# A helical minibinder against ribosomal protein uS15c

The target was uS15c from Aneura mirabilis, a protein of the small subunit of the plastid ribosome. The site was largely helical, with hydrophobic residues flanked by arginines and lysines, and extended into neighboring loops. All structures and outcomes here were computed, and real binding may differ from the predictions.

Target sequence: MHRNDFTCFTQSVYTKKDGSVESQICCLTNRIVKLTRHFQTHRKDYSSQRGLWKILGRRKRLLIYLLQTDAIGYRDLTTQLKIRKLKKK

Starting 90-residue binder: MSEKELEKIIMKLFFIAFDLLQRKIGKMEGISEEDKLELRLAFLDRVADAIEAFRKKPKKKGKKSLAKFFPKLLKAVKKVIREFKKKKAQ

The predicted pose of the binder on its target:
């Protein structure tokens, strides 16, 4: 029972619009999981390393923005996606 | 040194620490493939914090910024493994 995609399943439960901050964070999280699984068999794929680096930064910036604009949504989303909460308060 | 060159060095250090995590995972007994994935994702979360913190600093490139970045990566490897072991001991 291994799903390559912990896809935006929780996003569909949220019923947020495409392109929303929450939708983008969910999509990036799915890509991070896929890349991390990919590295189990392709350890020296440098282009994928660069890609992971970029999307980690992008997701972090979106998470910071979401915390500033919708703290409740931030806590719900990070809890559902098992993302470490930002160090604050 | 250009910003592109500094970013390459930082990215290399990031993946060196990530490889260290994977070696430590390989020495752990009774760890599933799902647990290995969880460990990697937890590390990436901490690294993303460190990357953003260094990018927000007003001081531009410098050896002092780099010297602080790598110890944070090593600390993240230790913390991720320590927190996982506490969770598994329950």
């Amino acid at each position: 029972m291994h799903r390559n995609d912990f896809t935006c399943f929780t996003q569909s439960v949220y019923t947020k619009k495409d392109g929303s901050v929450e939708s983008q964070i969910c999509c990036l999280t799915n890509r991070i999981v896929k890349l991390t699984r990919h590295f189990q068999t392709h350890r020296k794929d440098y282009s994928s390393q660069r890609g992971l680096w970029k999307i980690l930064g992008r997701r972090k910036r979106l998470l910071i923005y979401l915390l500033q604009t919708d703290a409740i949504g931030y806590r719900d989303l990070t809890t559902q996606l098992k993302i470490r909460k930002l160090k604050k308060k | 040194m250009s910003e592109k060159e500094l970013e390459k060095i930082i990215m290399k250090l990031f993946f060196i620490a990530f490889d260290l995590l994977q070696r430590k995972i390989g020495k752990m007994e009774g760890i599933s493939e799902e647990d290995k994935l969880e460990l990697r994702l937890a590390f990436l979360d901490r690294v993303a914090d460190a990357i953003e913190a260094f990018r927000k600093k007003p001081k531009k490139k410098g050896k002092k910024s780099l010297a602080k970045f790598f110890p944070k990566l090593l600390k993240a490897v230790k913390k991720v493994i320590r927190e996982f072991k506490k969770k598994k001991a329950q």

The binder's first helix lay against the target's F39, Q49, R50, L52 and W53. Its second ran from the target's V33 and T36 past L56 to the basic R59, K60 and R84. Each step made one or more replacements in the binder and was compared with the reference, the best design up to that point.

## The two ends of the contact surface

The first step combined M11Q, K12D and F15A, and was predicted to bind better. M11 had rested on the target's R50 and W53, whereas Q11 lay against Q49 and hydrogen-bonded to the backbone of Y46. A15 gave up the contacts of F15 with the target's Q49 and L52, and position 12 made no lasting contact with either side chain. The binder's E7 traded a hydrogen bond to W53 for a salt bridge with R50. No single replacement could be credited, and all three entered the reference.

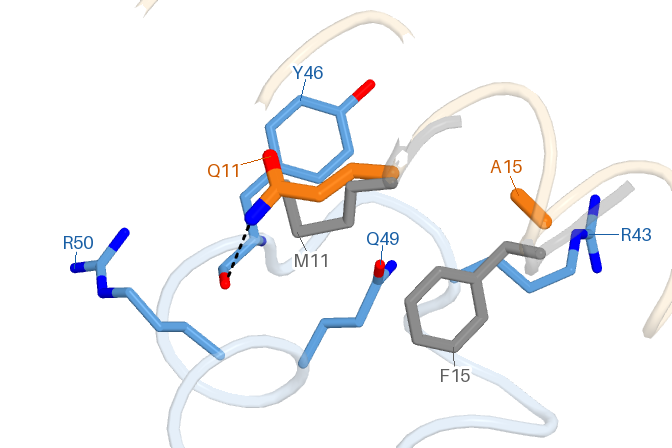
M11Q and F15A near the target's R43, Y46, Q49 and R50, with the old binder laid onto the new pose, old side chains gray, new ones orange and target residues blue. Here and below, any dashes link polar atoms that lie close in one sampled model; the description keeps to bonds found in a majority of the models.

A42D and K79E came next, and their predicted effect was positive. A42 had made no stable contact, but D42 formed a salt bridge with the target's R84. Position 79, on the third helix, stayed out of the interface. The bridge was the likelier explanation, although both replacements made the binder more negative, which may suit so basic a target. Both were kept.

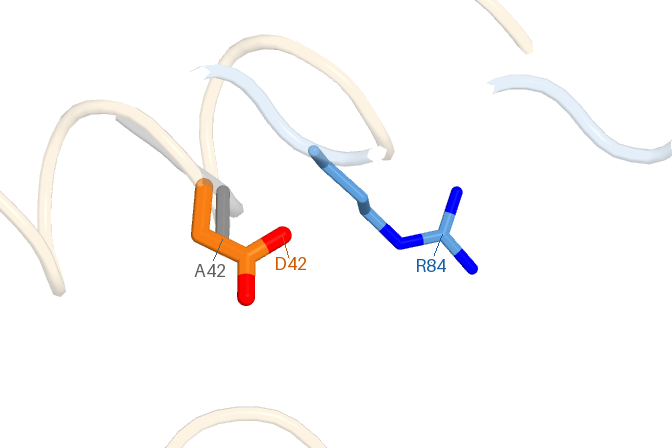
A42D beside the target's R84.

Q11F with R40T was disfavored by the calculation. F11 lay on the target's Q49, R50 and W53 but left Y46. T40 still touched the target's T36 but lacked the arginine's hydrogen bond to Q40. The pose shifted, and the binder's D12 lost a hydrogen bond to Y46 that it had acquired in the reference. The added aromatic surface apparently did not make up for the lost polar contacts.

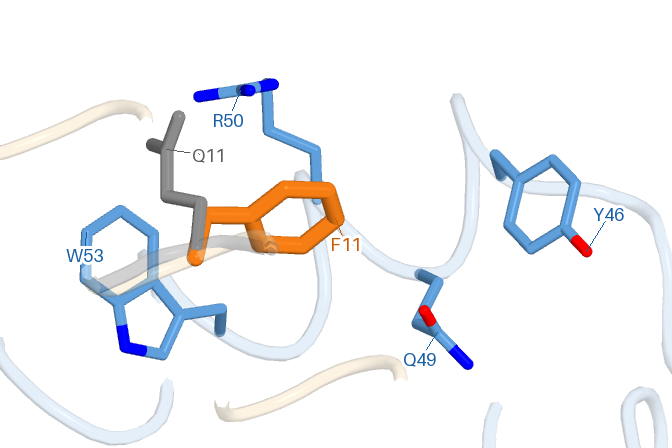
Q11F among the target's Y46, Q49, R50 and W53, with the old binder laid onto the new pose.

## The second helix and the surroundings of the target's W53

With D42A and R46E, the design was predicted to bind far worse. A42 touched the target's R84 but could no longer pair with its charge. The binder's R46 had lain against R84 despite their like charges, and E46 instead formed salt bridges with R84 and K87. That looked attractive, yet the first helix lost contacts with the target's R43, Y46 and Q49. Moving the acid from position 42 to 46 was not an even exchange, though the two replacements could not be separated.

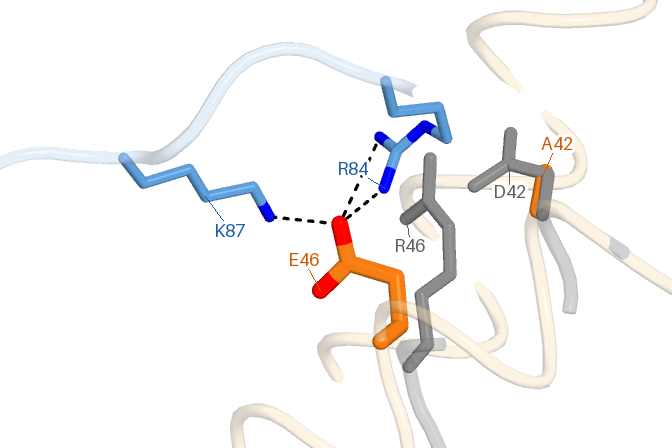
R46E and D42A with the target's R84 and K87.

The predicted effect of E38L with L44Q was strongly negative. L38 settled against the target's K82, which E38 had only grazed. L44 had sat against the target's T36, L52 and W53; Q44 hydrogen-bonded to T36 and kept L52 but left W53, and the pose moved. Placing an amide against this mostly nonpolar patch was the more plausible cause.

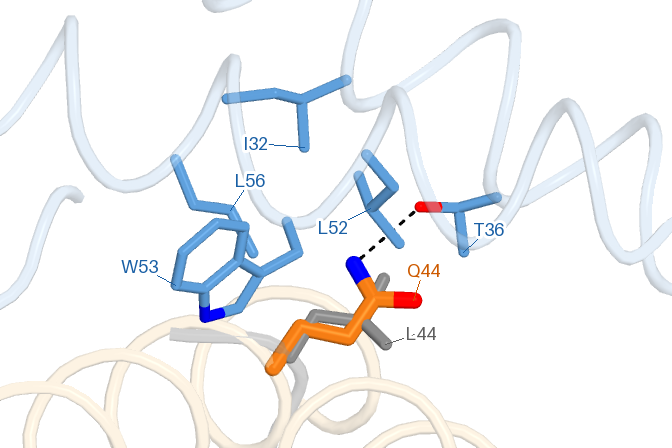
L44Q with the target's I32, T36, L52, W53 and L56.

L41I together with L44K was also predicted to be highly deleterious. L41 had covered the target's V33 and T36, next to the patch under L44. The variant could not be placed reliably on the target, so no new contacts could be read. Burying a lysine there would be costly, but the different branching of I41 may have contributed.

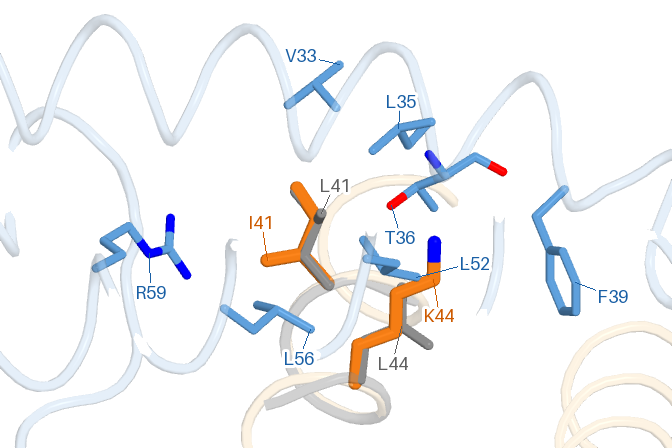
L44K and L41I near the target's V33, T36, L52 and L56, with the variant laid onto the earlier design's pose.

V47Y, on its own, was predicted to bind worse. V47 had touched the target's W53, and the tyrosine kept that contact while adding hydrogen bonds to Q49 and W53. However, the binder's F14 and L44 both came away from the tryptophan, suggesting that the large ring displaced more useful neighbors.

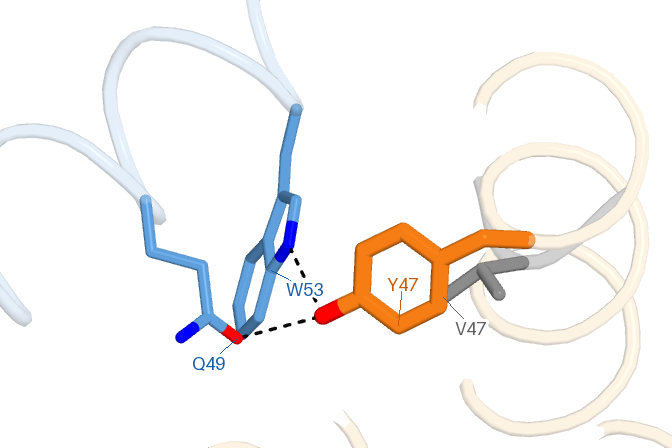
V47Y beside the target's Q49 and W53.

The calculation also disfavored Q11E. The glutamate left the target's Y46 and Q49 for a salt bridge with R50 and a hydrogen bond to W53. The pose shifted, and the binder's D12 and D19 lost the target's Y46 and R43. Like phenylalanine at this position, glutamate drew toward R50 and W53, so glutamine's value may have lain in holding the helix near Y46.

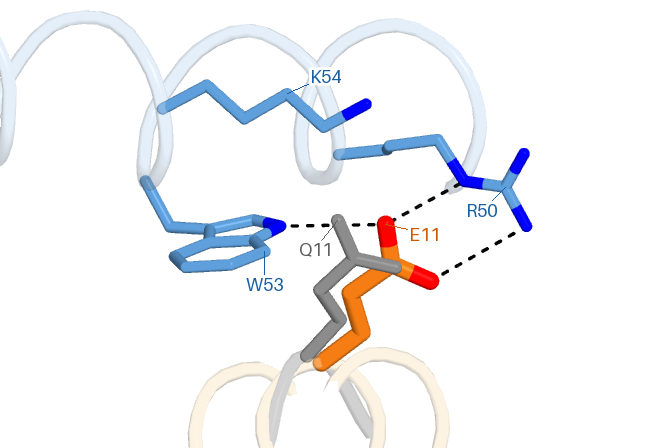
Q11E with the target's R50, W53 and K54, with the old binder laid onto the new pose.

L44V was predicted to be beneficial. The valine gave up the target's T36, retained L52 and W53, and added L56, while the binder's D45 gained a salt bridge with R84. A shorter side chain that remained nonpolar probably let the helix seat more snugly, a reading consistent with the poor showing of the designs carrying glutamine or lysine here. V44 was carried into the reference.

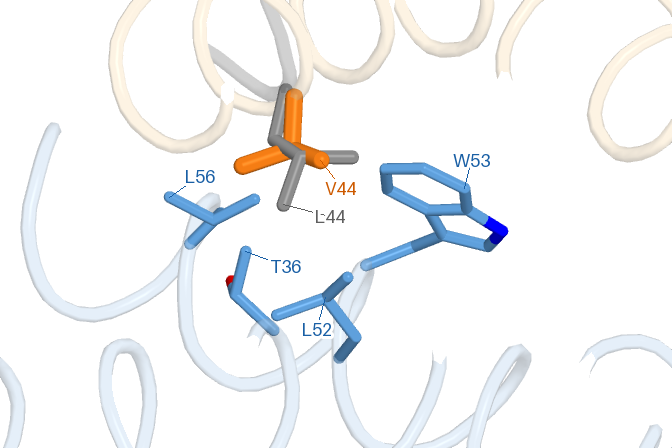
L44V against the target's T36, L52, W53 and L56.

## The first helix and the margins of the site

Q22L had a large negative predicted effect. Q22 had rested against the target's Q40, and leucine touched both Q40 and R43. Farther away, the binder's Q11 lost its hydrogen bond to the Y46 backbone, and V44 and V47 lost W53. A nonpolar side chain may have suited this polar edge poorly, though the local contacts hardly explained so large a penalty.

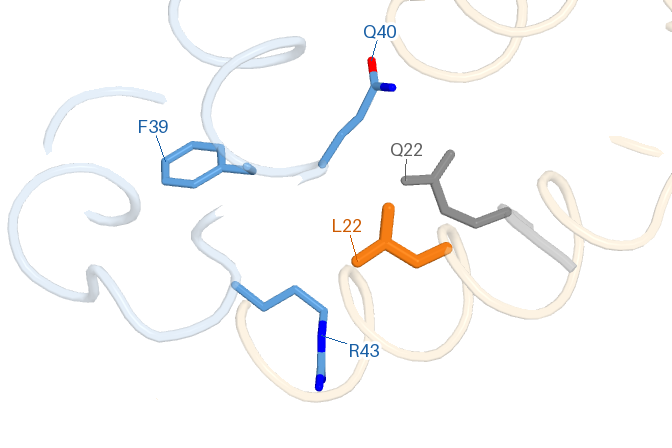
Q22L near the target's F39, Q40 and R43.

A48G was predicted to be neutral. The alanine had sat against the target's W53 and L56, which glycine only brushed, and the binder's V44 slipped off W53. The methyl group evidently contributed little to the prediction, and the reference kept its alanine.

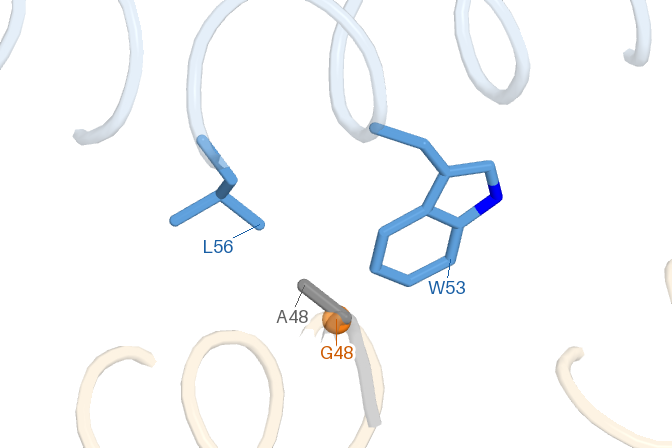
A48G facing the target's W53 and L56.

E38Q with F69L left predicted binding about the same. Where E38 had scarcely reached the target's K82, Q38 lay against it and hydrogen-bonded to its backbone. Position 69 was away from the target before and after. The binder's D42 lost its bridge to R84 and V44 its contact with W53, so gains and losses may have cancelled. Neither replacement was retained.

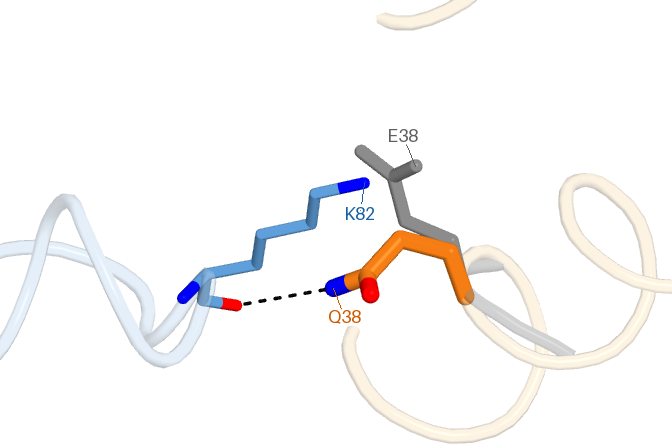
E38Q beside the target's K82.

The combination of K8R, Q22L and R46I was strongly disfavored by the calculation. Neither lysine nor arginine at position 8 engaged the target consistently. L22 left the target's Q40 and only skimmed F39 and R43, while I46 had little of the arginine's contact with R84. The binder's E7 and Q11 let go of R50 and Y46. Since Q22L had been costly alone, this step said little about the other two.

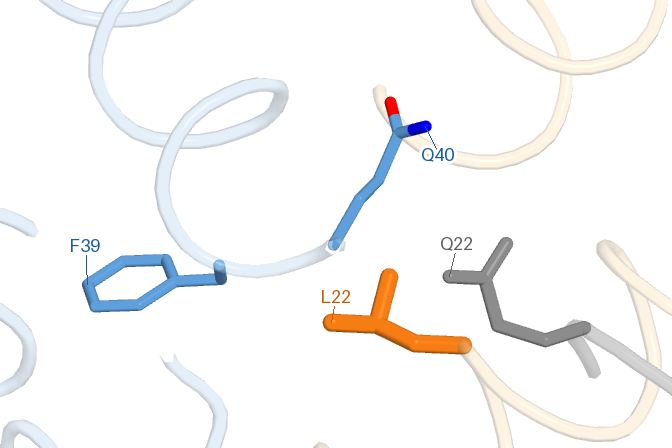
Q22L with the target's F39 and Q40.

F14M was predicted to bind much worse. The phenylalanine had spanned the target's Q49 and W53, but methionine held only W53. Again the binder's E7 lost its bridge to R50, and Q11 lost Y46. The flat, rigid ring probably positioned this part of the first helix in a way that a flexible chain could not.

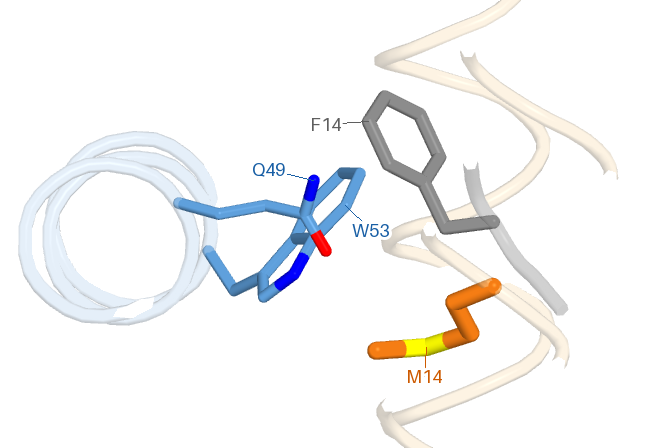
F14M against the target's Q49 and W53.

For Q22W with E52Q, the predicted effect was heavily negative. W22 spread over the target's T36, F39 and R43 in place of Q40. Q52 lost the glutamate's salt bridge with the target's K60 and was left barely in reach of it. The binder's D12 also lost its hydrogen bond to Y46. Either replacement could have been responsible, but neither hydrophobic residue tried at position 22 had matched glutamine.

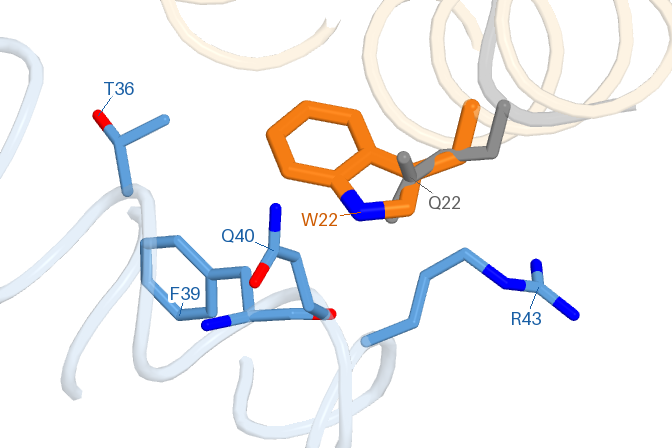
Q22W among the target's T36, F39, Q40 and R43, with the old binder laid onto the new pose.

R23E made little difference to predicted binding and was not adopted. Neither side chain had a persistent partner on the target, and the only loss was the contact of the binder's V44 with W53. Extra negative charge was therefore not automatically helpful.

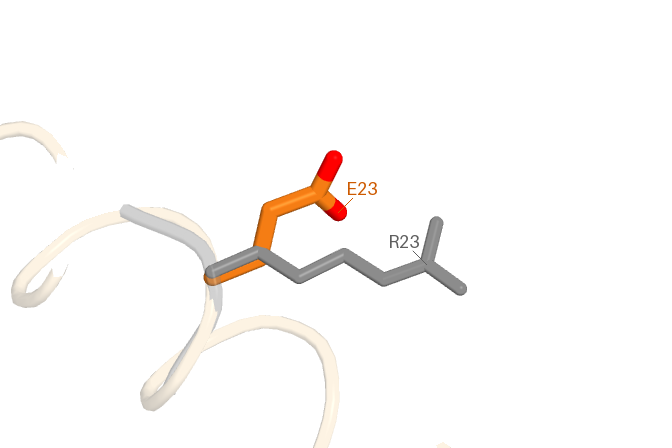
R23E, with no target residue close enough to be drawn.

Tested alone, E38L was predicted to be neutral, and the reference stood. Leucine again made fuller contact with the target's K82 than glutamate had, while the binder's V44 lost W53, evidently a marginal contact. This pointed to L44Q as the cause of the earlier penalty for that pair, although the reference had changed in between.

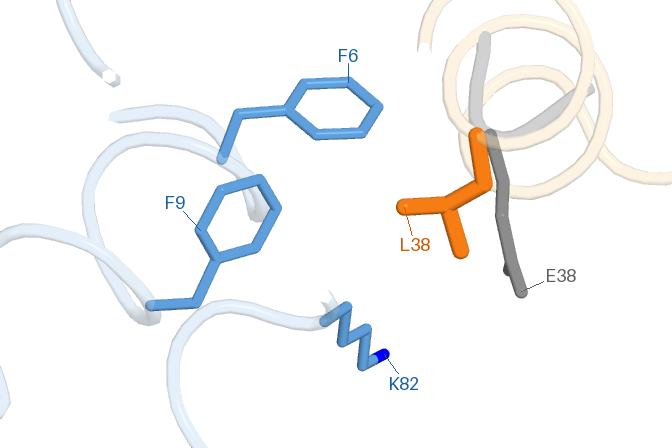
E38L near the target's F6, F9 and K82.

K8R with R46I was predicted to be markedly deleterious. R8 found no stable partner, and I46 lay against the target's R84 without the arginine's like charge. Even so, the binder's E7 and Q11 lost their holds on R50 and Y46. The contacts at the replaced positions did not explain this. Every design lacking R46 had fared badly, but each also carried another replacement.

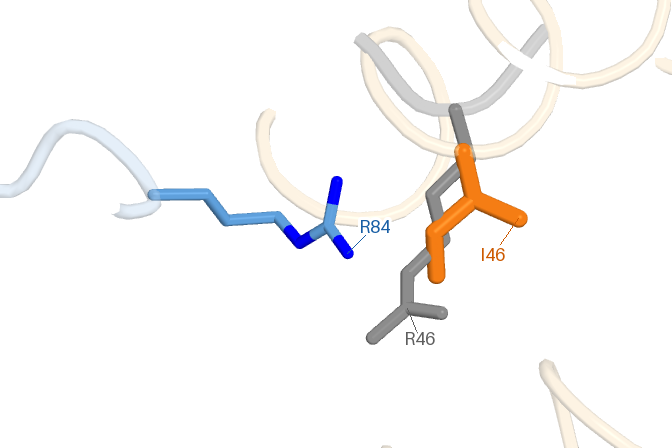
R46I beside the target's R84.

## The interface as a whole

The best design was the one reached with L44V, which also carried M11Q, K12D, F15A, A42D and K79E. It was predicted to bind far better than the start, and its interface was modelled with confidence.

Final sequence: MSEKELEKIIQDLFAIAFDLLQRKIGKMEGISEEDKLELRLDFVDRVADAIEAFRKKPKKKGKKSLAKFFPKLLKAVKEVIREFKKKKAQ

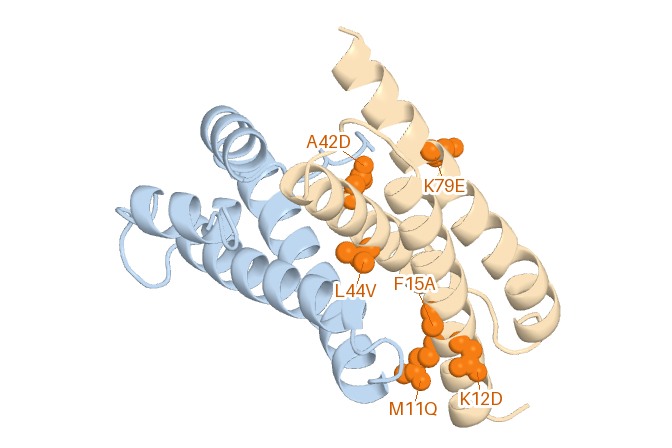
The final complex, with the target pale blue, the binder pale orange and side chains that differ from the start shown as orange spheres.

At the center, the predictions favored nonpolar side chains of the right size. The binder's F14 lay on the target's Q49 and W53, and V44 on L52, W53 and L56. V47, A48 and I51 completed the cover of W53, with L41 on I32, V33 and T36, and F18 on F39. Methionine at 14, tyrosine at 47 and the designs with a polar residue at 44 were disfavored.

Around this center, the predictions favored well-placed polar groups. On the first helix, E7 paired with the target's R50, Q11 and D12 with Y46, and D19 with R43, while Q22 joined the second helix's R40 at Q40. The acids D42, D45, D49 and E52 met the target's R59, K60 and R84. The binder's positions 23, 38 and 48 tolerated the changes tried. The calculations argued against giving up glutamine at 11, putting a hydrophobic residue at 22 or, less certainly, removing R46. A new local contact was seldom favored when it pulled the first helix away from the target's Y46.